Client: The target is the DNA repair protein RadC from an unclassified Wolbachia, possibly just one domain of it, and the binder is an antibody Fv.

Target sequence: MLDYLKVSIGSLNKENFRVIYMNKRYRLIAEDLQNFGTVDQTPIYVREIIRRALLIGSTSIVISHNHPSGDIQPSSSDMFLTRQLAEACKSIGIELIDHIIITFSSYFSFKENRLLLE

Starting design: VH: QVQLVQSGAEVKKPGASVKVSCKASGYILAKRPINWVRQAPGQGLEWMGWILSSLDIIDYAQKVQGRVTMTADTSTSTAYMDLRSLRSDDTAVYYCARLAAHETSYVIDVWGQGTTVTVSS VL: DIVMTQTPLSLSVTPGQPASISCKSSQSLLRAAENTFLYWYLQKPGQPPQLLIYEVSNRFSGVPDRFSGSGSGTDFTLKISRVEAEDVGIYYCMQLYQLPITFGQGTKVEIK

A model of the two together, with the target as the first chain:
């Protein structure tokens, strides 16, 4: 997973988001490329992610995006999106596995840093 | 135990509207999609749309797009399907049905008892 | 829209004999993770539909093991190994691959 994300988005000069849809056995169903925009648009993107998951039968999700600056620390927008998506996933029985921030040389995992809502 | 209990039969004239209710018990209505499916006399099943109210996810079948509104009232655990500009070919039994995660899949697992809507002049 | 085509549309079966129902979809219902979004429902007289089989071959809770599903891609089969009086009704295949959700025309199973 991490090597794929580093190659695909790790060196891009704009923020690019990937939503990776998997089944309960963590097998890939689909991968969407999205730009989530500002914090005030977060409920719209959460709805679109969950709609897609329900349509394609996904029960496990990873989201990932790059930071062109090379800074792996999550922004306040990253924190807010992750919390909203985690709550929505939990409420309907979807597992948010992780949110991974990728740079050319490094990554930040919300799960590894205990920033996922249980 | 999960149940969906629908409102009673309705007789309407062409051009009128009908609003069918679906009261959910045994789970939190807003957290699971509710589908609406109808069945004309002697015919098969036709999906009309769905709603997941906690996230405002709503999709309508193209055939009824523009005439149908699906809503939910979380305080009463009741979903609604409002069909306007009724025609005689809207005569059918209308079902609500829950989508839920089951094992490795999503399934439509629980159905209401159905509501007969008759449209006649 | 995905068209679901069932054959036969009607079956008359001697009690205790097998029954077989075919469902063909106008496109593949297989997604990348080996999930196939084909479902079978039974509508007994005067009742709402009830789920029998999910994702081709998995029996839903409480469904007797005389019901089995098989198939792949676009071609699916529901089998009843020994038809009983309580199995009378209309059988529908359904797809959850994409919206709109669509059903087959139905297969009426009756006892002769």
């Amino acid at each position: 997973m991490l090597d794929y994300l580093k190659v695909s988005i790790g060196s891009l000069n704009k923020e690019n988001f990937r939503v990776i849809y998997m089944n309960k056995r963590y097998r890939l169903i689909a991968e969407d490329l999205q730009n989530f925009g500002t914090v005030d648009q977060t409920p719209i993107y959460v709805r679109e992610i969950i709609r897609r998951a329900l349509l394609i039968g996904s029960t496990s999700i990873v989201i990932s995006h790059n930071h062109p600056s090379g800074d792996i620390q999550p922004s306040s927008s990253d924190m807010f999106l992750t919390r909203q998506l985690a709550e929505a996933c939990k409420s309907i029985g979807i597992e948010l596995i992780d949110h991974i921030i990728i740079t050319f040389s490094s990554y930040f995992s919300f799960k590894e840093n205990r920033l996922l809502l249980e | 135990q999960v149940q969906l209990v629908q409102s009673g039969a309705e007789v309407k004239k062409p051009g009128a509207s009908v609003k069918v209710s679906c009261k959910a018990s045994g789970y939190i209505l807003a957290k699971r999609p509710i589908n609406w499916v109808r069945q004309a006399p002697g015919q098969g099943l036709e999906w009309m749309g769905w709603i997941l109210s906690s996230l405002d996810i709503i999709d309508y079948a193209q055939k009824v797009q523009g005439r149908v509104t699906m809503t939910a009232d979380t305080s009463t655990s009741t979903a609604y399907m409002d069909l306007r500009s009724l025609r005689s070919d809207d005569t059918a039994v209308y079902y609500c049905a829950r989508l839920a995660a089951h094992e490795t899949s999503y399934v439509i697992d629980v159905w209401g008892q159905g509501t007969t809507v008759t449209v006649s002049s | 829209d995905i068209v679901m085509t069932q054959t036969p549309l009607s079956l008359s079966v001697t009690p205790g004999q097998p029954a077989s129902i075919s469902c063909k979809s106008s496109q593949s219902l297989l997604r990348a993770a080996e999930n196939t979004f084909l479902y079978w429902y039974l509508q007994k007289p005067g009742q709402p539909p009830q789920l029998l089989i999910y994702e081709v071959s998995n029996r839903f809770s409480g469904v007797p093991d005389r019901f089995s599903g098989s198939g792949s891609g676009t071609d699916f089969t529901l089998k009843i190994s020994r038809v009983e009086a309580e199995d009378v009704g209309i059988y529908y295949c359904m797809q959850l691959y994409q919206l709109p959700i669509t059903f087959g025309q139905g297969t009426k199973v009756e006892i002769k």

What is the site like?

Consultant: It spans the target's helical residues from R47 to I56, the adjoining G57 to T59, the stretch from N23 to I29, and a patch from S91 to I94. Every structure and outcome here is computed rather than measured. Numbering runs sequentially along each chain, with no antibody scheme. Each mutant is compared with the reference, meaning the best design so far.

Client: In CDR-L1, VL R31 lies against target I29 and I56, near the like-charged target R52. What does VL R31Y do?

Consultant: It ranks lower than the start. The mutant has no reliable pose, so its contacts are unknown, but removing the possible charge repulsion brings no net benefit.

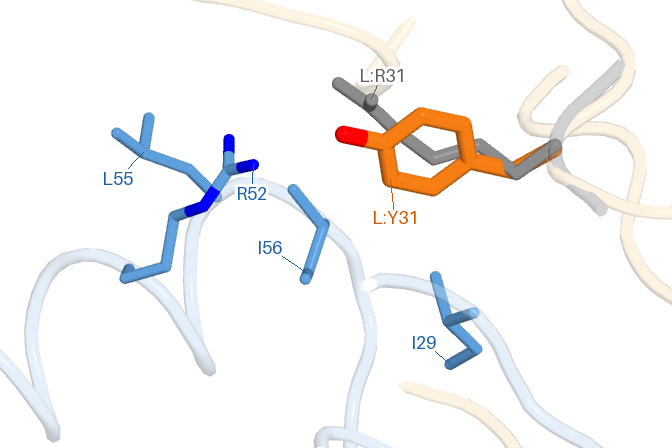
VL R31Y is overlaid on the reference pose, with the old side chain gray, the new one orange, and target I29, R52, L55 and I56 blue. These views use one predicted model apiece and draw its polar contacts as dashes; a bond that most other predictions lack is treated as absent in the text.

Client: VH L52, in CDR-H2, touches target I92. How does VH L52I fare?

Consultant: Predicted binding is greatly reduced, and the complex cannot be modelled with confidence. Isoleucine branches closer to the backbone than leucine, so shape may matter here even when size and hydrophobicity are preserved.

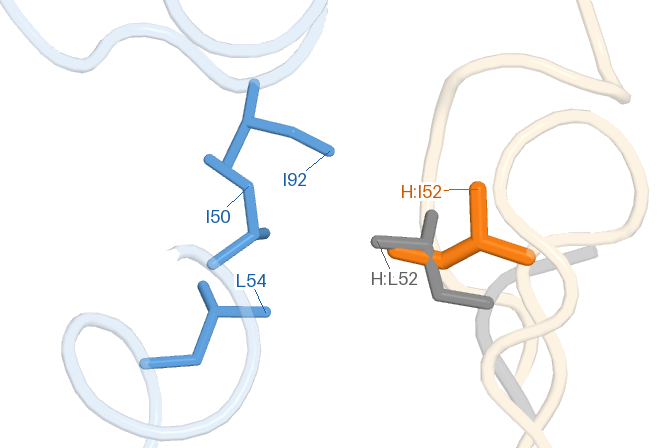
VH L52I is shown with target I50, L54 and I92.

Client: What about VL R31F, again replacing the arginine beside target I29 and I56?

Consultant: That is expected to be a much weaker binder. Its placement is too uncertain to read contacts from, though both aromatic changes suggest that a rigid ring substitutes poorly for arginine's flexible chain and polar tip.

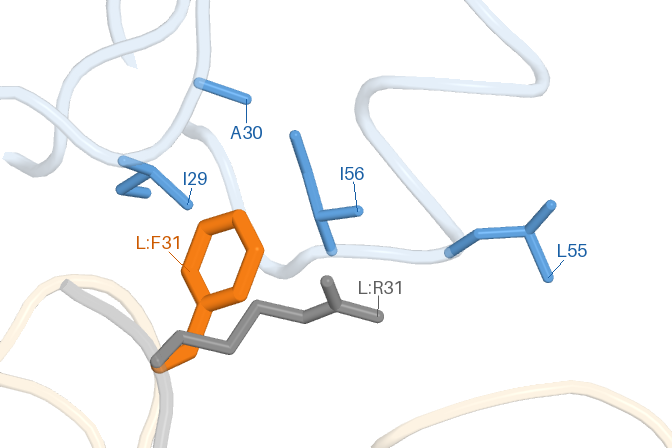
VL R31F is superimposed on the reference pose beside target I29, A30, L55 and I56.

Client: In CDR-H1, VH K31 rests against target S91. What happens with VH K31N?

Consultant: Predicted binding is greatly improved, and this mutant becomes the reference. The asparagine still meets target S91, and the differences lie elsewhere. VH Y106 reaches target S58, VL R31 hydrogen-bonds to the backbone of target I56 and is no longer close to target R52, and VL E34 adds a salt bridge to target R25. VH L55 loses target A88, and VL F37 loses target I56. The shorter, neutral residue may let the whole Fv settle more favorably.

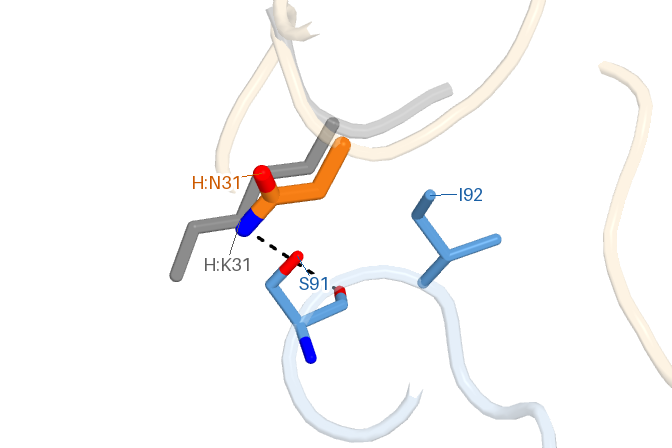
VH K31N appears with target S91 and I92.

Client: VL Y97, in CDR-L3, only grazes target L55. How does VL Y97H compare?

Consultant: It ranks far lower. Histidine grazes the same leucine, but VH R32 loses its hydrogen bond to the backbone of target I92, and VH Y106 no longer rests on target S58. Perhaps the larger, less polar ring supports neighboring loops.

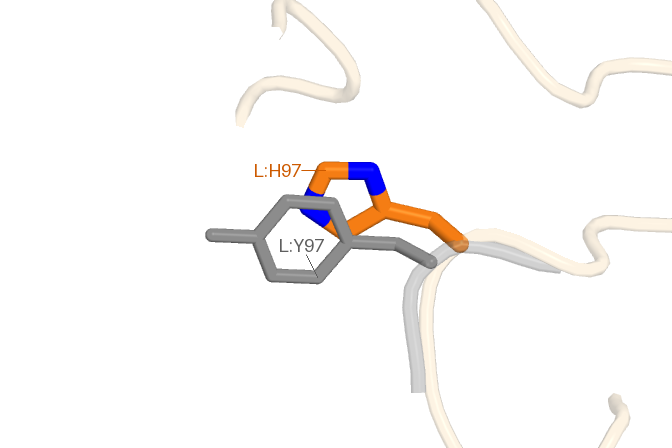
VL Y97H is shown with no target residue near enough to draw.

Client: And VH L99I, where the CDR-H3 leucine just brushes target L54?

Consultant: The change is predicted to be harmful. Isoleucine keeps no consistent contact with the target. Losing so faint a touch explains little, and the different branching may disturb the loop itself.

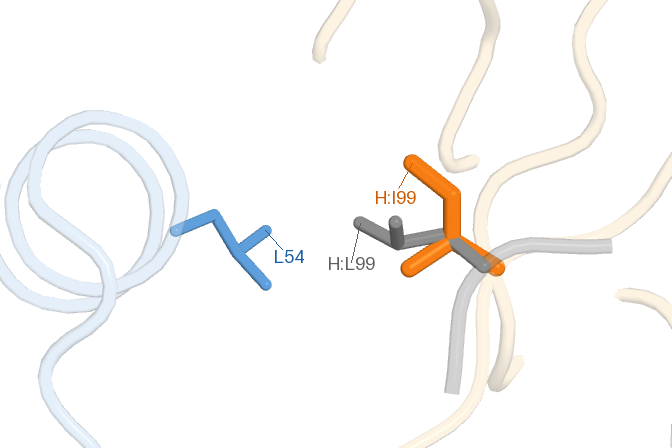
VH L99I is drawn next to target L54.

Client: Back at the tyrosine that skims target L55, what does VL Y97F give?

Consultant: Predicted binding is essentially unchanged, and the reference keeps tyrosine. Phenylalanine stays at the edge of target L55, while VH W50 picks up target L54. The hydroxyl appears dispensable when the six-membered ring remains.

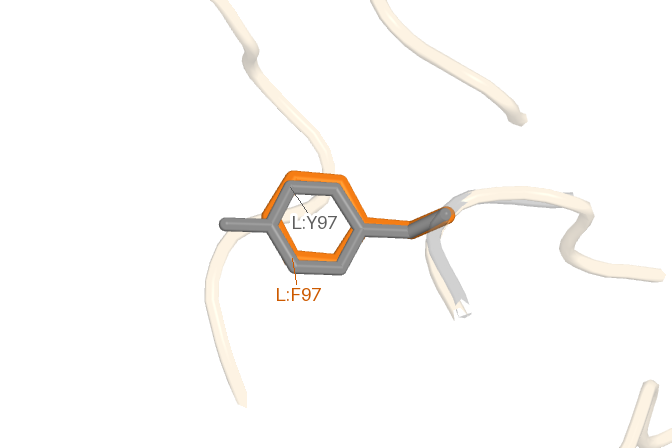
VL Y97F appears without target residues, none being close enough.

Client: VL E34, in CDR-L1, forms salt bridges with target R25 and R27. What about VL E34D?

Consultant: It is predicted to be harmless but no better, so glutamate stays. Aspartate lies against both arginines, keeps the salt bridge to target R25, and hydrogen-bonds to target N23. Those contacts may offset the lost bridge to target R27.

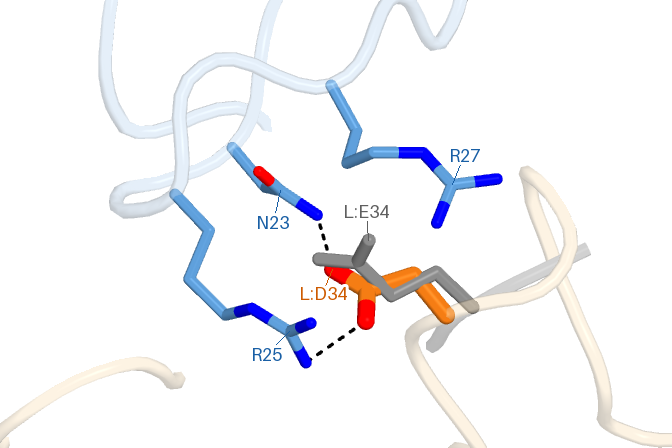
VL E34D is shown among target N23, R25 and R27.

Client: VH T104, in CDR-H3, has only a glancing contact with target K24. How does VH T104G do?

Consultant: It ranks higher and joins VH K31N in the reference. The glycine backbone hydrogen-bonds to target T59. Nearby, VH A101 meets target G93, and VH E103 gains a backbone hydrogen bond to target K24. Glycine's small size and conformational freedom probably let the loop lie closer to the target.

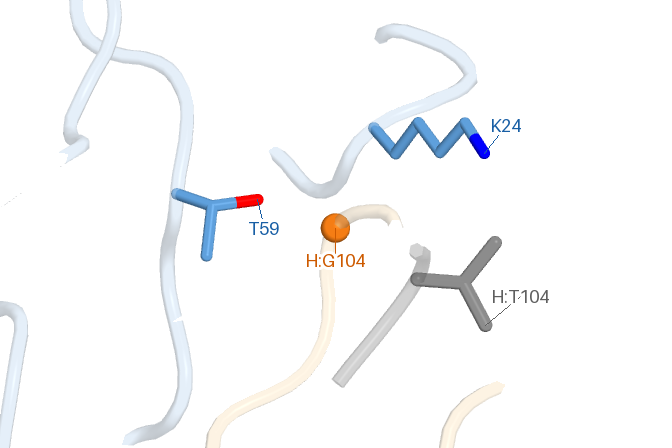
VH T104G is drawn with target K24 and T59.

Client: In the same loop, VH Y106 covers target L54, G57, S58 and T59 and hydrogen-bonds to that serine's backbone. What follows from VH Y106H?

Consultant: A much weaker binder is expected. Histidine retains only target L54 and G57, without the hydrogen bond. Other contacts shift both ways: VH N31 gains a hydrogen bond to the backbone of target S91, for instance, while VH P33 loses target L54 and VH A101 loses target G93. The smaller ring seems unable to span this patch.

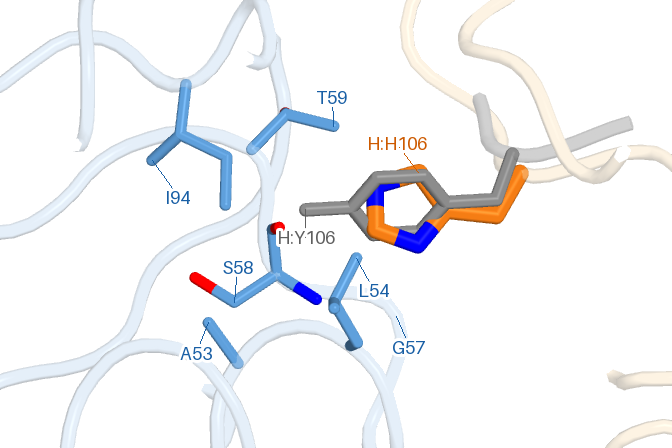
VH Y106H appears with target A53, L54, G57, S58, T59 and I94.

Client: VH I57, in CDR-H2, sits against target R47, I50 and R51. What is the effect of VH I57N?

Consultant: Predicted binding is reduced. Asparagine keeps both arginines but loses target I50, although VH W50 gains target L54. A polar amide is probably a poor partner for the target's nonpolar isoleucine.

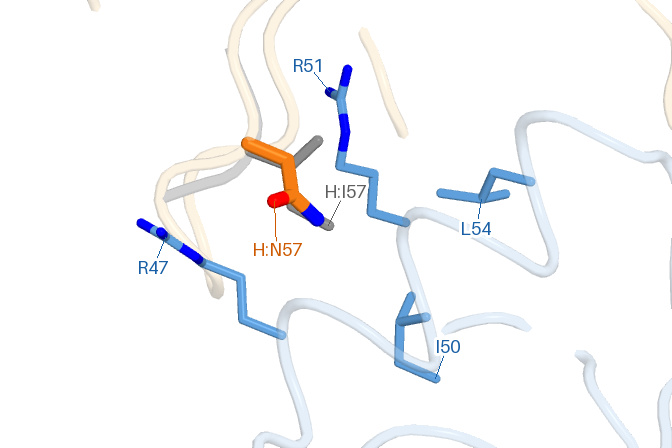
VH I57N is shown beside target R47, I50, R51 and L54.

Client: And VH I57D, replacing that same contact with target R47, I50 and R51?

Consultant: This mutant also ranks lower. Aspartate forms a salt bridge with target R51 but gives up target R47 and I50, and VH P33 loses target L54. The charge pair apparently cannot repay the lost hydrophobic contact.

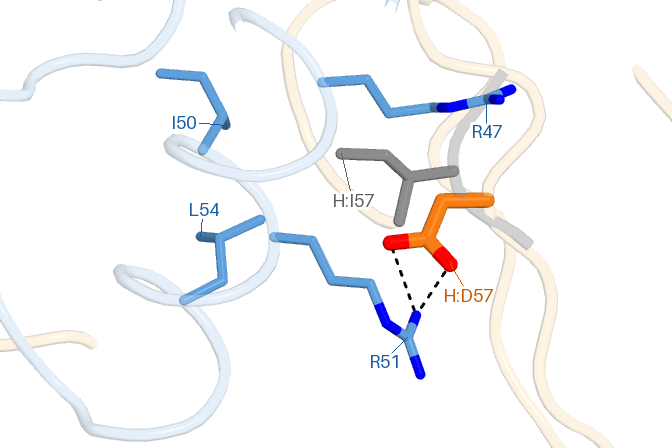
VH I57D is drawn beside target R47, I50, R51 and L54.

Client: How about VH Y106V, at the tyrosine lying across target L54 and G57 to T59?

Consultant: It is predicted to be very harmful, and no dependable pose emerges. Valine has neither tyrosine's reach nor its hydroxyl, so hydrophobicity alone seems insufficient. These changes do not separate the value of the ring from that of the hydrogen bond.

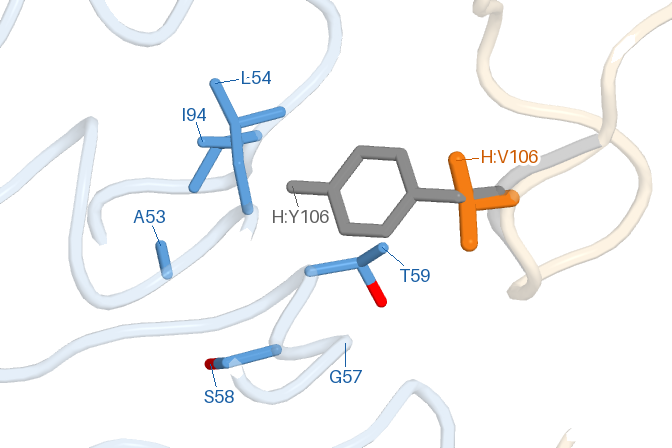
VH Y106V is overlaid on the reference pose with target A53, L54, G57, S58, T59 and I94.

Client: VL R31 still contacts target I29 and I56 in the reference. Where does VL R31V land?

Consultant: It ranks far lower. Valine touches target I29 but loses I56, and VH R32, P33 and L55 lose their contacts with target I92, L54 and R47, respectively. Taken with the aromatic changes, this suggests the position needs both length and flexibility.

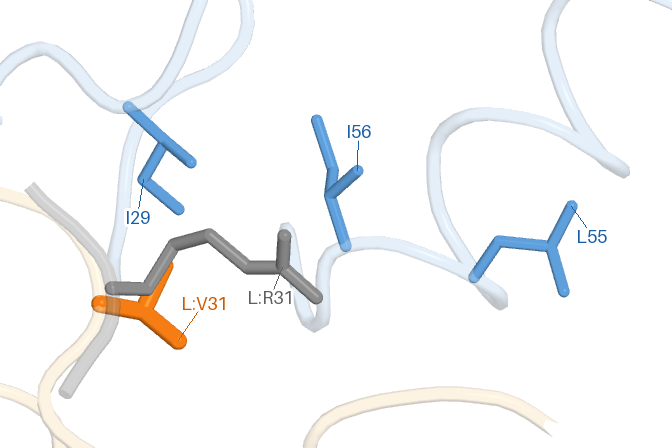
VL R31V appears with target I29, L55 and I56.

Client: What does VL Y97L do, given the tyrosine's marginal contact with target L55?

Consultant: The mutant is expected to be a weaker binder. Leucine's contact is just as marginal, so the interface contacts do not explain it. With phenylalanine tolerated and histidine disfavored, a largely nonpolar aromatic ring may be needed within the Fv.

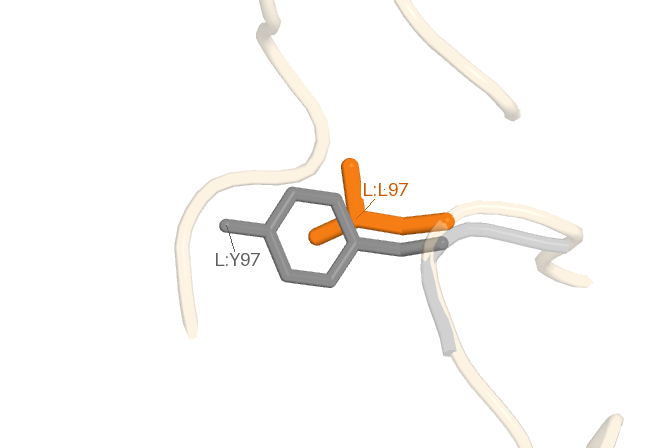
VL Y97L is shown with no target residue within drawing distance.

Client: VH D56, in CDR-H2, lightly brushes target R47. What about VH D56G?

Consultant: It ranks about level with the reference and is not carried forward. Glycine has a similarly faint contact with target R47, suggesting that the acid contributes little despite the nearby positive charge.

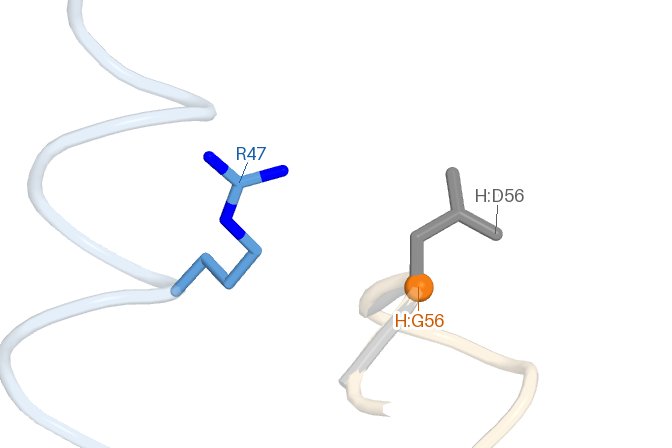
VH D56G is drawn near target R47.

Client: VH A101, in CDR-H3, rests on target G93. How does VH A101I fare?

Consultant: The change is predicted to be helpful and enters the reference. Isoleucine reaches both target G93 and T59, and VH W50 gains target L54, while the backbone hydrogen bond from VH G104 to target T59 disappears. The added nonpolar bulk plausibly outweighs that loss.

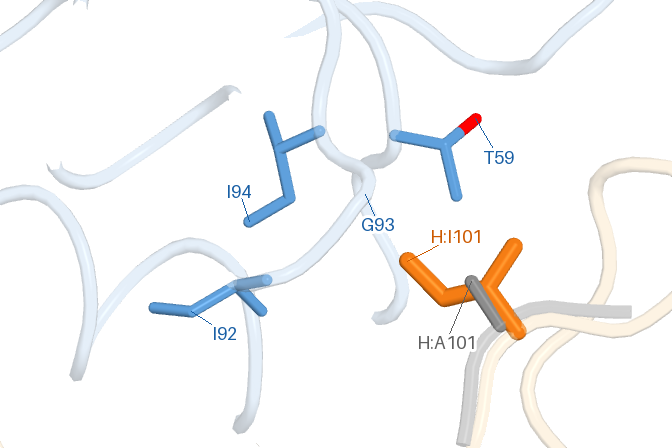
VH A101I is shown with target T59, I92, G93 and I94.

Client: Which design is best overall?

Consultant: The one combining VH K31N, T104G and A101I. It ranks far higher than the start, and its interface is predicted with confidence.

Final design: VH: QVQLVQSGAEVKKPGASVKVSCKASGYILANRPINWVRQAPGQGLEWMGWILSSLDIIDYAQKVQGRVTMTADTSTSTAYMDLRSLRSDDTAVYYCARLAIHEGSYVIDVWGQGTTVTVSS VL: DIVMTQTPLSLSVTPGQPASISCKSSQSLLRAAENTFLYWYLQKPGQPPQLLIYEVSNRFSGVPDRFSGSGSGTDFTLKISRVEAEDVGIYYCMQLYQLPITFGQGTKVEIK

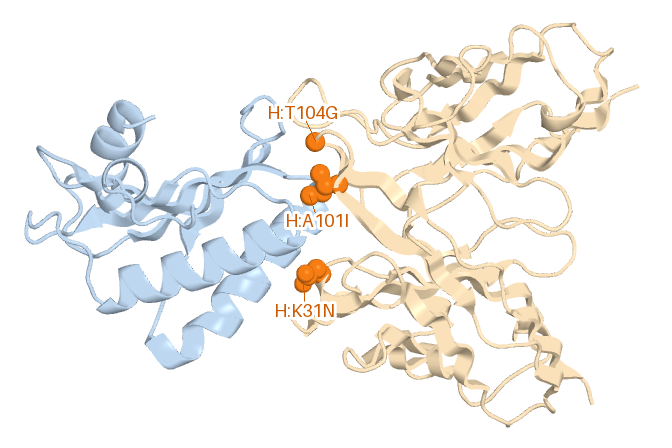
The whole final complex has the target in pale blue and the binder in pale orange, with side chains that differ from the start as orange spheres.

Client: So what does this target want from a binder?

Consultant: The predictions favor nonpolar cover along the target helix and the residues just beyond it. That means a hydrophobic VH I57 on target I50, and a tyrosine at VH 106 spanning target L54 and G57 to T59 with a backbone hydrogen bond. VH W50 and VL L99 cover target L55, and VH D59 pairs with target R51, though no change tests those positions.

Around that center, they favor asparagine over lysine at VH 31, glycine at VH 104, and isoleucine over alanine at VH 101. In CDR-L1, they favor the long arginine at VL 31 across target I29 and I56, and accept either acid at VL 34 facing target R25 and R27.

They disfavor smaller residues at VH 106, rings or valine at VL 31, and polar residues at VH 57, even with a new salt bridge. They also favor keeping leucine over isoleucine at VH 52 and VH 99, and tyrosine or phenylalanine at VL 97, so a residue with little direct target contact is not necessarily free to change.